Fitting an antibody Fv to a DUF4160 protein

This site poses a mixed chemical problem: a helix and its neighbouring strand set charged arginines right beside small nonpolar side chains, so a binder must cover greasy surface without stranding charge. The target is a DUF4160 domain-containing protein from the Terrabacteria group. Every structure and binding outcome here is computed, not measured.

Target: MPVIDRFGPYRFFFYANENIGSGEPPHVHVTSADGWAVFWLDPVRLRHSEGYTAAEVARIRRIVVVRRTELRRRWDEFFHRPPSQ

Starting Fv: VH: EVQLVESGGALVQPGRSLRLSCAASGFTDDDDFMHWVRQAPGKGLEWVSGIIPGGEIKGYADSVKGRFTISRDNAKNSLYLQVNSLRAEDTALYYCVKEEVEILSGGYRQTIYDYWGQGTLVTVSS VL: DIVMTQFPLSLPVTPGEPASISCRSSQSLLEIDGGIDLDWYLQKPGQSPQLLIYLNSIRASGVPDRFSGSGSGTDFTLKISRVEAEDVGVYYCMQMDKSVTFGQGTRLEIK

Structure prediction before any mutation:
Amino acid sequence: MPVIDRFGPYRFFFYANENIGSGEPPHVHVTSADGWAVFWLDPVRLRHSEGYTAAEVARIRRIVVVRRTELRRRWDEFFHRPPSQ
Amino acid sequence: EVQLVESGGALVQPGRSLRLSCAASGFTDDDDFMHWVRQAPGKGLEWVSGIIPGGEIKGYADSVKGRFTISRDNAKNSLYLQVNSLRAEDTALYYCVKEEVEILSGGYRQTIYDYWGQGTLVTVSS
Amino acid sequence: DIVMTQFPLSLPVTPGEPASISCRSSQSLLEIDGGIDLDWYLQKPGQSPQLLIYLNSIRASGVPDRFSGSGSGTDFTLKISRVEAEDVGVYYCMQMDKSVTFGQGTRLEIK
């Protein structure tokens, strides 16, 4: 699993094989020592979370919202897609 | 327009229980993080509890842990706080808070916005 | 829990002048690329609180650009470049880690 970005304790990544085969909408995985979360990017919505408190999930969502444009650009590059407008 | 209306606050004796409710209107999105924040008369803000959109992850301030239970019913756009074993220090105006992602510029930009209700007053007096 | 301490607790200002409100955390807040998870709220007289700044430096929708947030580590500041009458109220800082804690508030008043 290639790490596409890192913020403090958080690592952001995409699953290559899952997304190629599924055609799923853009999303990002976030992990740290304390847990794991998955967010859709269009719009940013919580998909799944384990190990985090409600406050931590809200905090991570704020990070994903602020970084959404960059994460979408990285998604398009990673999966060789034209940028979404 | 988004509105949050709290209810269920009352004057009660110590040791009693109440159920606080928050009805949300004007929403079309169910991916909302919701919280209860309280404010004792003449005092500052205190976070009480929070809940994620799915409802399966909940958080509580240490001062209320074990006595308060947060829940939500997304079909009714409602947030609840069961407040048990009430103490004098629980006297406060209880706000319902909803944090959501606001979509701007035709979807290009997304930002955080919050909504607060007007509060429901809980008074615990012997 | 992280304790948030604000100062001053009361801040009388002359309209048109700048104002500065400080918030100190009991331990370093985690730095996240794009900000530090610290919020500022305003509660105007007789109103519910409203979000002004999140992630230390990002203005919430509709917040005028005379409001700005900055800081790192344990020391954070909200600045108002030119105070207006509508800015009167109580300002709170808030941190969001494993739990949520507010500062005790700073009352801004027109003198």

Binder residues are marked HC (heavy chain) or LC (light chain) and numbered sequentially along each chain. Unmarked residues belong to the target.

The HC I57L+Y108K+I112L plus LC I58T mutant looks like a worse predicted binder than the running best, here the starting Fv. HC Lys108 lacks the tyrosine's backbone hydrogen bond to Arg68, and HC Val101 leaves Val65. The other replacements keep their partners, making the lysine a suspect, perhaps repelled by the arginine.

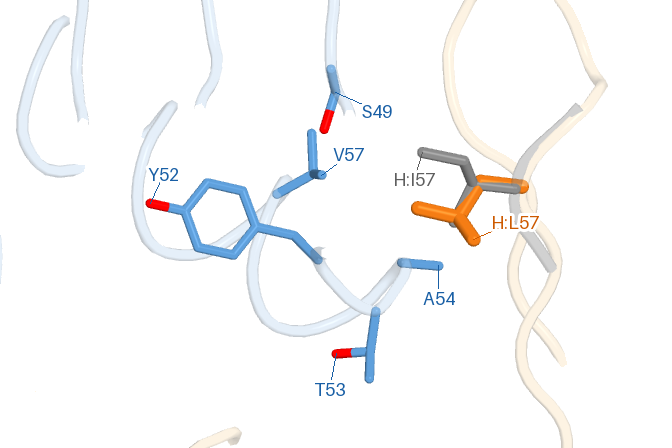
HC I57L beside Thr53 and Ala54, with the old side chain gray, the new one orange and target residues blue. These views use one predicted model apiece and draw its polar contacts as dashes; some don't hold up in repeat predictions, and the text doesn't count them.

Swapping in HC V101L+S105T is predicted to make a stronger binder. HC Val101 reaches only Val65, whereas the longer leucine also meets Val44 and Arg61. HC position 105 has no steady contact either way, so fuller nonpolar coverage by leucine is the likelier cause. Both replacements carry forward.

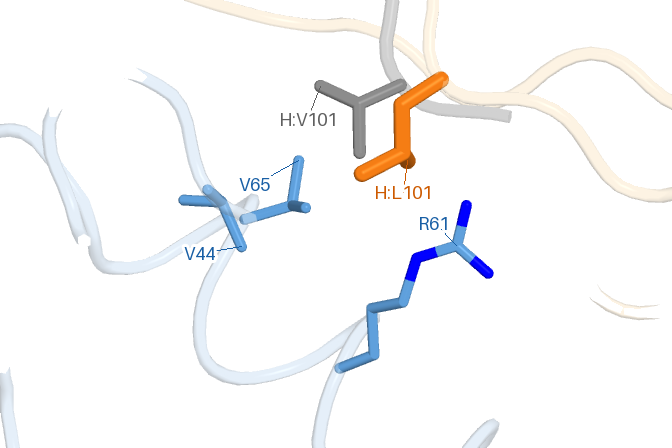
HC V101L with Val44, Arg61 and Val65.

Next I look at HC F33W+L101M. Predicted call: reduces binding. HC Phe33 lies against Val57, Ala58 and Arg61, while the bulkier tryptophan sits over Ala54, Ala55 and Ala58. HC Met101 also gives up Arg61, so either replacement could be responsible.

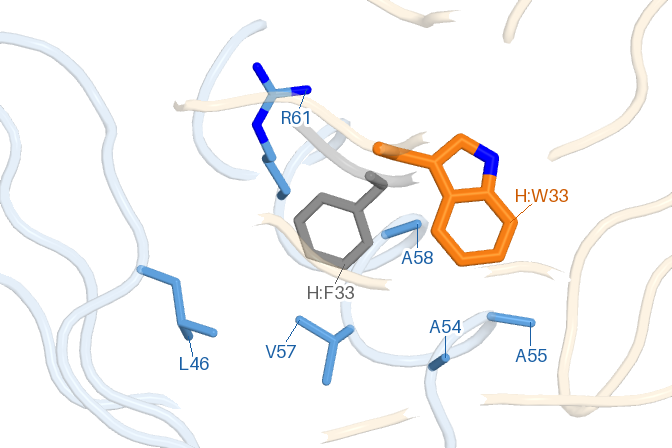
HC F33W along the target helix from Ala54 to Arg61.

As I read the prediction, HC D31E+F33D+G59L plus LC S99Y is a large loss for binding. No reliable bound arrangement emerges. In the running best, HC Asp31 bonds to Arg61 and the Leu46 backbone, and HC Phe33 covers nonpolar helix surface, where a carboxylate would probably be costly to bury.

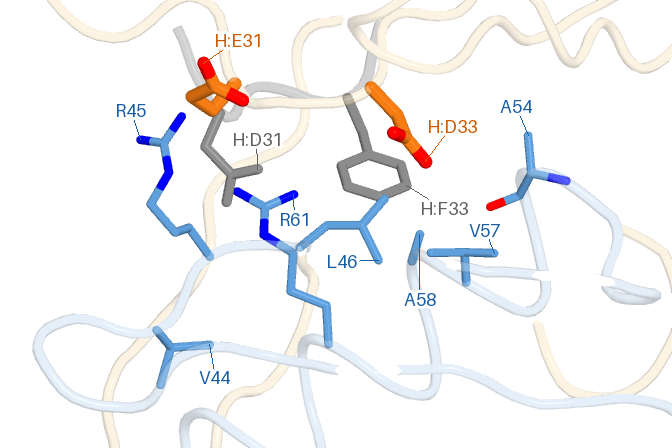
HC F33D+D31E laid onto the earlier pose, near Arg45, Leu46, Val57 and Arg61.

In the model, HC I57W+L101Y renders the binder far less sticky toward the target. The mutant cannot be placed with confidence. Large rings may crowd the spaces that HC Ile57 fills by Ser49, Thr53 and Ala54, and HC Leu101 by Val44, Arg61 and Val65.

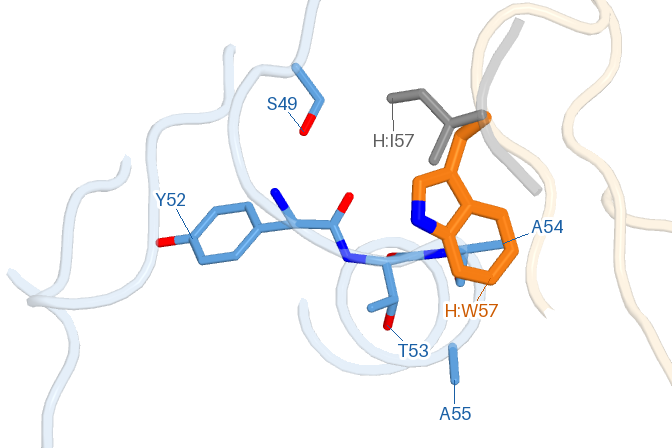
HC I57W near Ser49, Thr53 and Ala54.

What happens to predicted binding with HC E99S+Q110F is that it goes down. Serine forfeits the salt bridges from HC Glu99 to Arg61 and Arg62. HC Phe110 finds Val65 and Val66 but cannot reproduce glutamine's hydrogen bond to the Val44 backbone. The new nonpolar contact apparently fails to repay the polar losses.

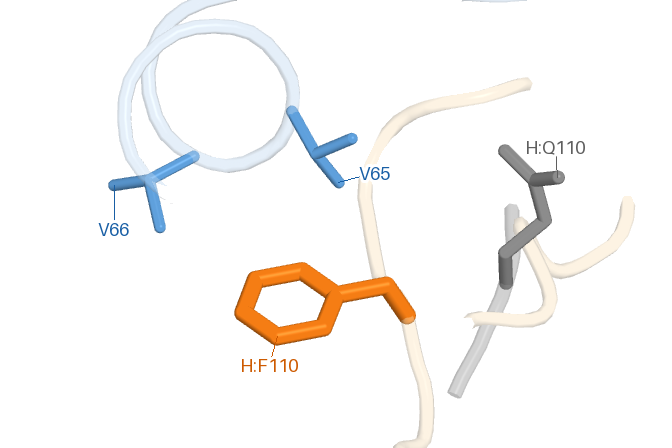
HC Q110F by Val65 and Val66, with the old binder laid onto the new pose.

The LC D33N+K98D mutant looks like a worse binder than the running best in the prediction. LC Lys98 pairs with Asp34 and Glu56, which would plausibly repel an aspartate. The binder docks differently, with LC Asp98 pairing with Arg68 and LC position 33 moving from near Phe7 to Leu46.

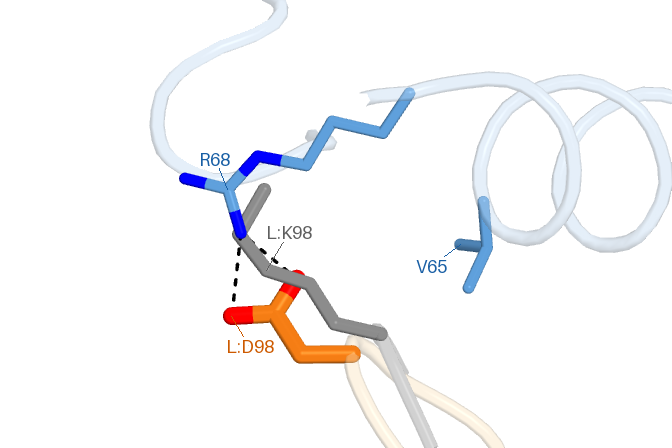
LC K98D by Val65 and Arg68, with the old binder laid onto the new pose.

Swapping in HC F33T+K58V plus LC L30W+D37W is expected to leave a much weaker binder. There is no dependable complex to inspect. Tryptophan cannot replace the salt bridges from LC Asp37 to Arg59 and Arg62, and threonine offers less surface than HC Phe33, though neither effect is isolated.

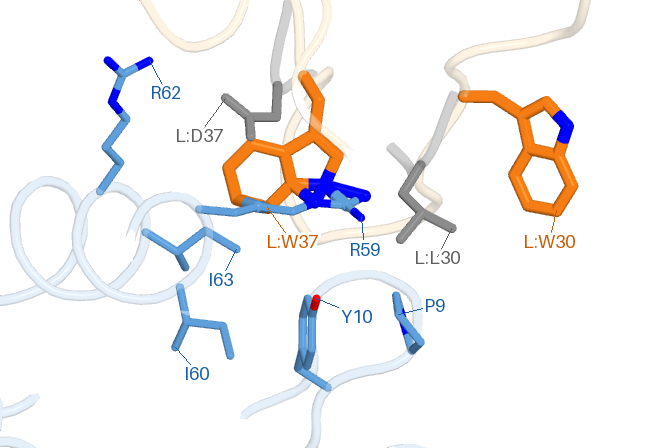
LC D37W+L30W near Pro9, Arg59, Arg62 and Ile63.

Now for HC I51F+I57F+G106R plus LC D33N. Predicted call: sharply reduces binding. The docking is unresolved. Of the original residues, only HC Ile57 makes substantial contact, so a ring there is again suspect, as is added positive charge near an arginine-rich site.

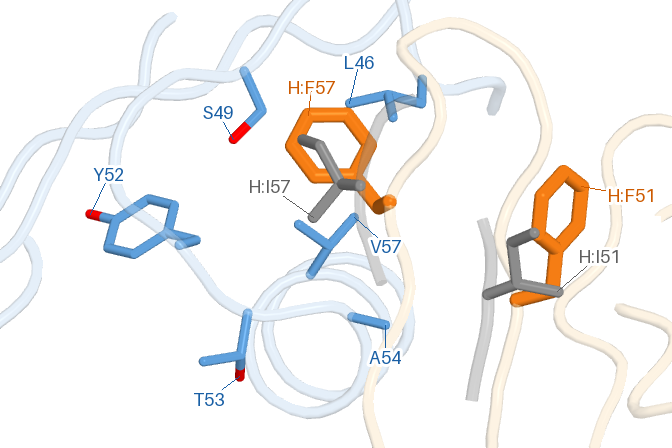
HC I57F+I51F near Ser49, Thr53, Ala54 and Val57.

The way I see it, HC F33L+I52L is a predicted loss for binding. HC Leu33 retains only Ala58 of the ring's partners, and HC Leu52 trades Leu46 for Val57. HC Glu99 also loses its bridge to Arg61. Both replacements stay hydrophobic, which suggests that shape matters too.

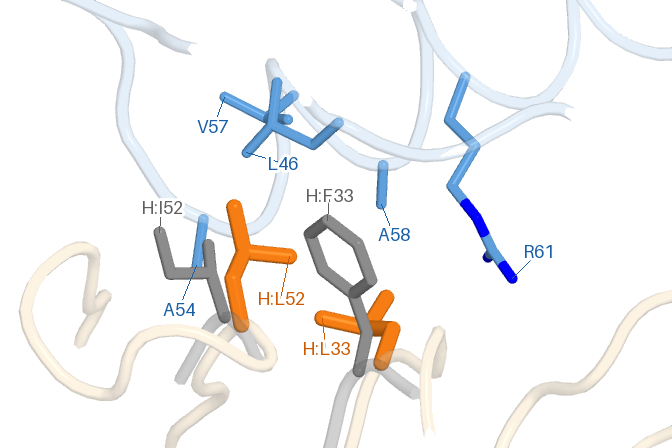
HC F33L+I52L with Leu46, Ala54, Val57, Ala58 and Arg61.

As modelled, HC D29V plus LC D33Y makes the binder much less sticky. Valine removes the salt bridge from HC Asp29 to Arg45, and HC Asp31 loses its own to Arg61. LC Tyr33 reaches Arg67 where aspartate only grazed Phe7, seemingly too little to offset the weaker charge pairing.

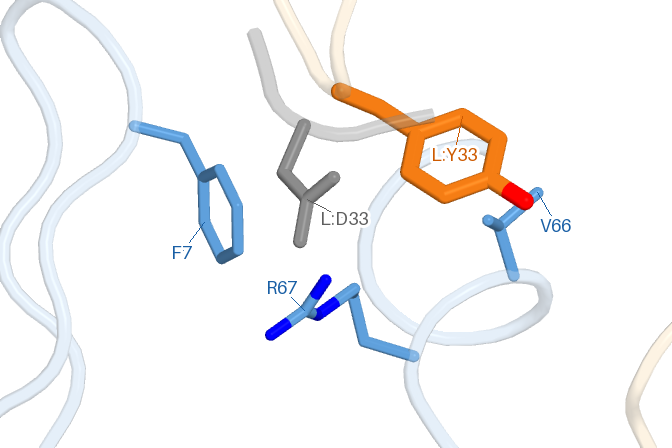
LC D33Y with Phe7, Val66 and Arg67.

With HC Y108W plus LC L30Y, computed binding goes down. HC Trp108 abandons Asp42, Pro43 and Arg68 for Thr69. LC Tyr30 keeps Pro9 but exchanges Arg59 for Gly8. The larger rings may shift the whole binder, since HC Asp31 and HC Phe33 also lose interactions with Arg61.

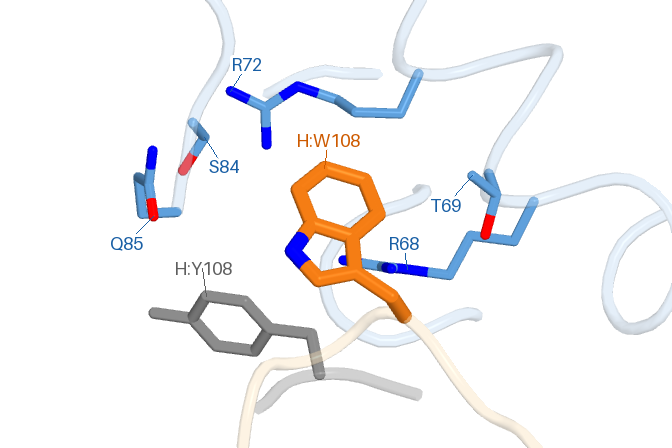
HC Y108W near Arg68, Thr69 and Arg72, with the old binder laid onto the new pose.

The HC G54S+G55L+I103L plus LC D33N mutant looks like a better predicted binder than the running best. Where glycine made no steady contact, HC Leu55 rests on Leu46, His48 and Ser49. LC Asn33 settles against Phe7, HC Ser54 brushes Leu46, and HC Leu103 loosens from Pro43. New coverage of the strand is a plausible but unisolated cause. All four carry forward.

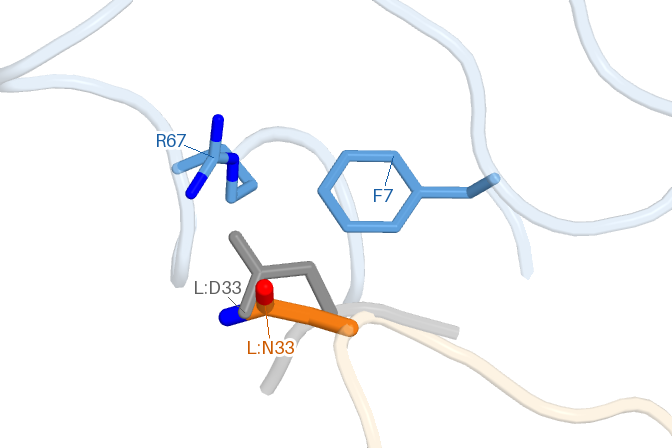
LC D33N with Phe7 and Arg67.

Swapping in HC Y108G plus LC G35L is predicted to strengthen binding. Glycine surrenders the tyrosine's contacts with Asp42, Pro43 and Arg68, while LC Leu35 merely skims Val66. These local contacts do not explain the gain, although elsewhere HC Asp29 acquires a salt bridge to Arg61. Both replacements are kept.

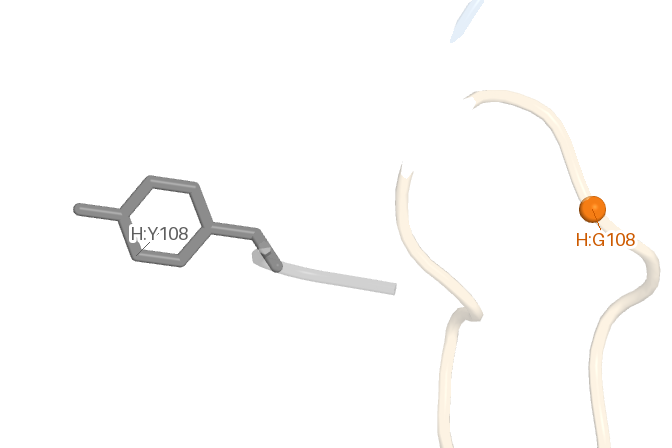
HC Y108G, with the old binder laid onto the new pose and no target residue close enough to draw.

I turn to HC G50V+L101Y. Predicted call: greatly reduces binding. HC position 50 stays marginal to Ala54. HC Tyr101 keeps Val65 but leaves Arg61 and Arg62 for Pro43 and Val44, hydrogen bonding to the latter's backbone. HC Asp29 loses Arg61 and HC Asp31 loses Leu46, so the added bulk may unseat that acidic loop.

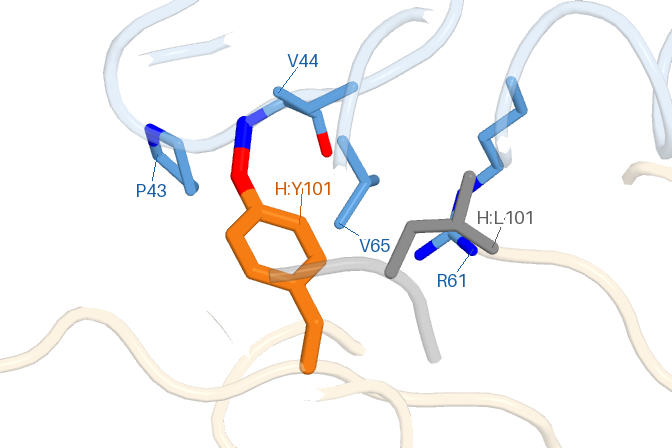
HC L101Y among Pro43, Val44, Arg61 and Val65, with the old binder laid onto the new pose.

To my eye, HC D29N+F33G plus LC L30I+M96D is a heavy loss for computed binding. No trustworthy pose results. The mutant removes a charge facing Arg61, strips the ring from Ala54, Ala55 and Ala58, and puts a carboxylate where methionine covered Ala58 and Arg62. Any of these could contribute.

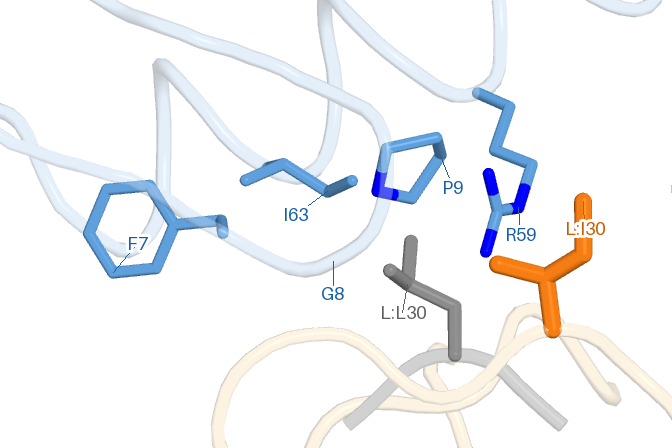
LC L30I near Phe7, Arg59 and Ile63.

What happens with HC L55I plus LC D37T is that predicted binding falls steeply. HC Ile55 keeps Leu46 but swaps His48 for Ser49. LC Thr37 touches Arg59 and lacks aspartate's salt bridge to Arg62. I suspect the missing charge, though isoleucine's different branching may also matter.

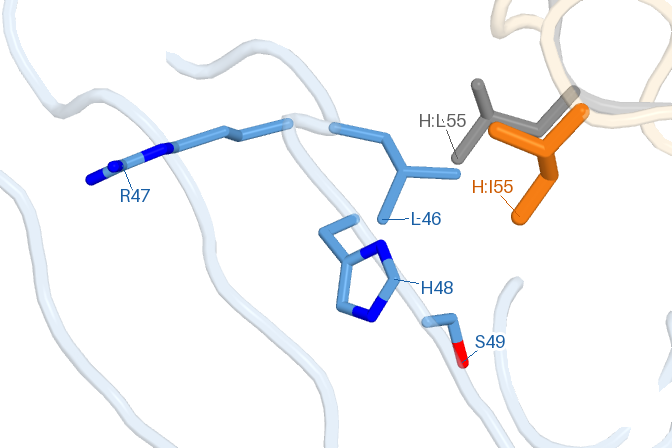
HC L55I beside Leu46, Arg47, His48 and Ser49.

The overall best carries HC G54S+G55L+V101L+I103L+S105T+Y108G plus LC D33N+G35L. It is predicted to bind far better than the start, with a confidently modelled interface.

Final Fv: VH: EVQLVESGGALVQPGRSLRLSCAASGFTDDDDFMHWVRQAPGKGLEWVSGIIPSLEIKGYADSVKGRFTISRDNAKNSLYLQVNSLRAEDTALYYCVKEELELLTGGGRQTIYDYWGQGTLVTVSS VL: DIVMTQFPLSLPVTPGEPASISCRSSQSLLEINGLIDLDWYLQKPGQSPQLLIYLNSIRASGVPDRFSGSGSGTDFTLKISRVEAEDVGVYYCMQMDKSVTFGQGTRLEIK

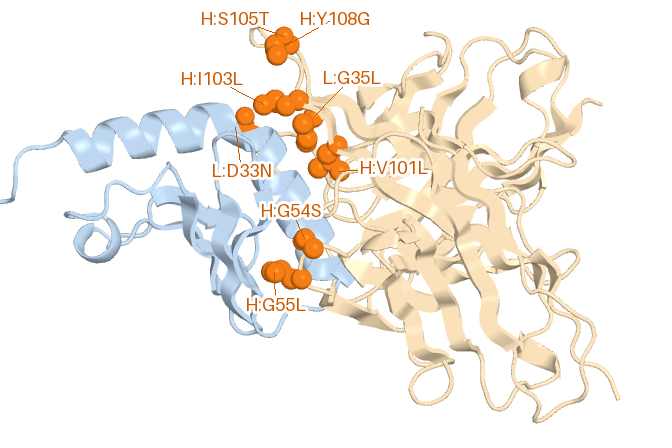
The final complex, with the target pale blue, the binder pale orange and side chains that differ from the start as orange spheres.

The predictions favor acidic side chains around the helix arginines: HC Asp29 and HC Asp32 at Arg61, and HC Glu99, LC Asp37 and LC Asp39 at Arg62. HC Asp31 hydrogen bonds to the Leu46 backbone, while LC Lys98 supplies a positive partner for target Asp34.

For the nonpolar surface, they favor HC Phe33 over the helix alanines, flanked by medium aliphatic residues: HC Ile52 and HC Ile57 near Val57, HC Leu55 on the strand, HC Leu101 by Val65, and LC Leu30 by Phe7 and Ile63.

Because every mutant combines replacements, the cautions are inferences. The predictions disfavor removing the arginine-pairing acids, reversing the charge of LC Lys98, replacing HC Phe33, or putting aromatic rings at HC positions 57 and 101 or LC position 30.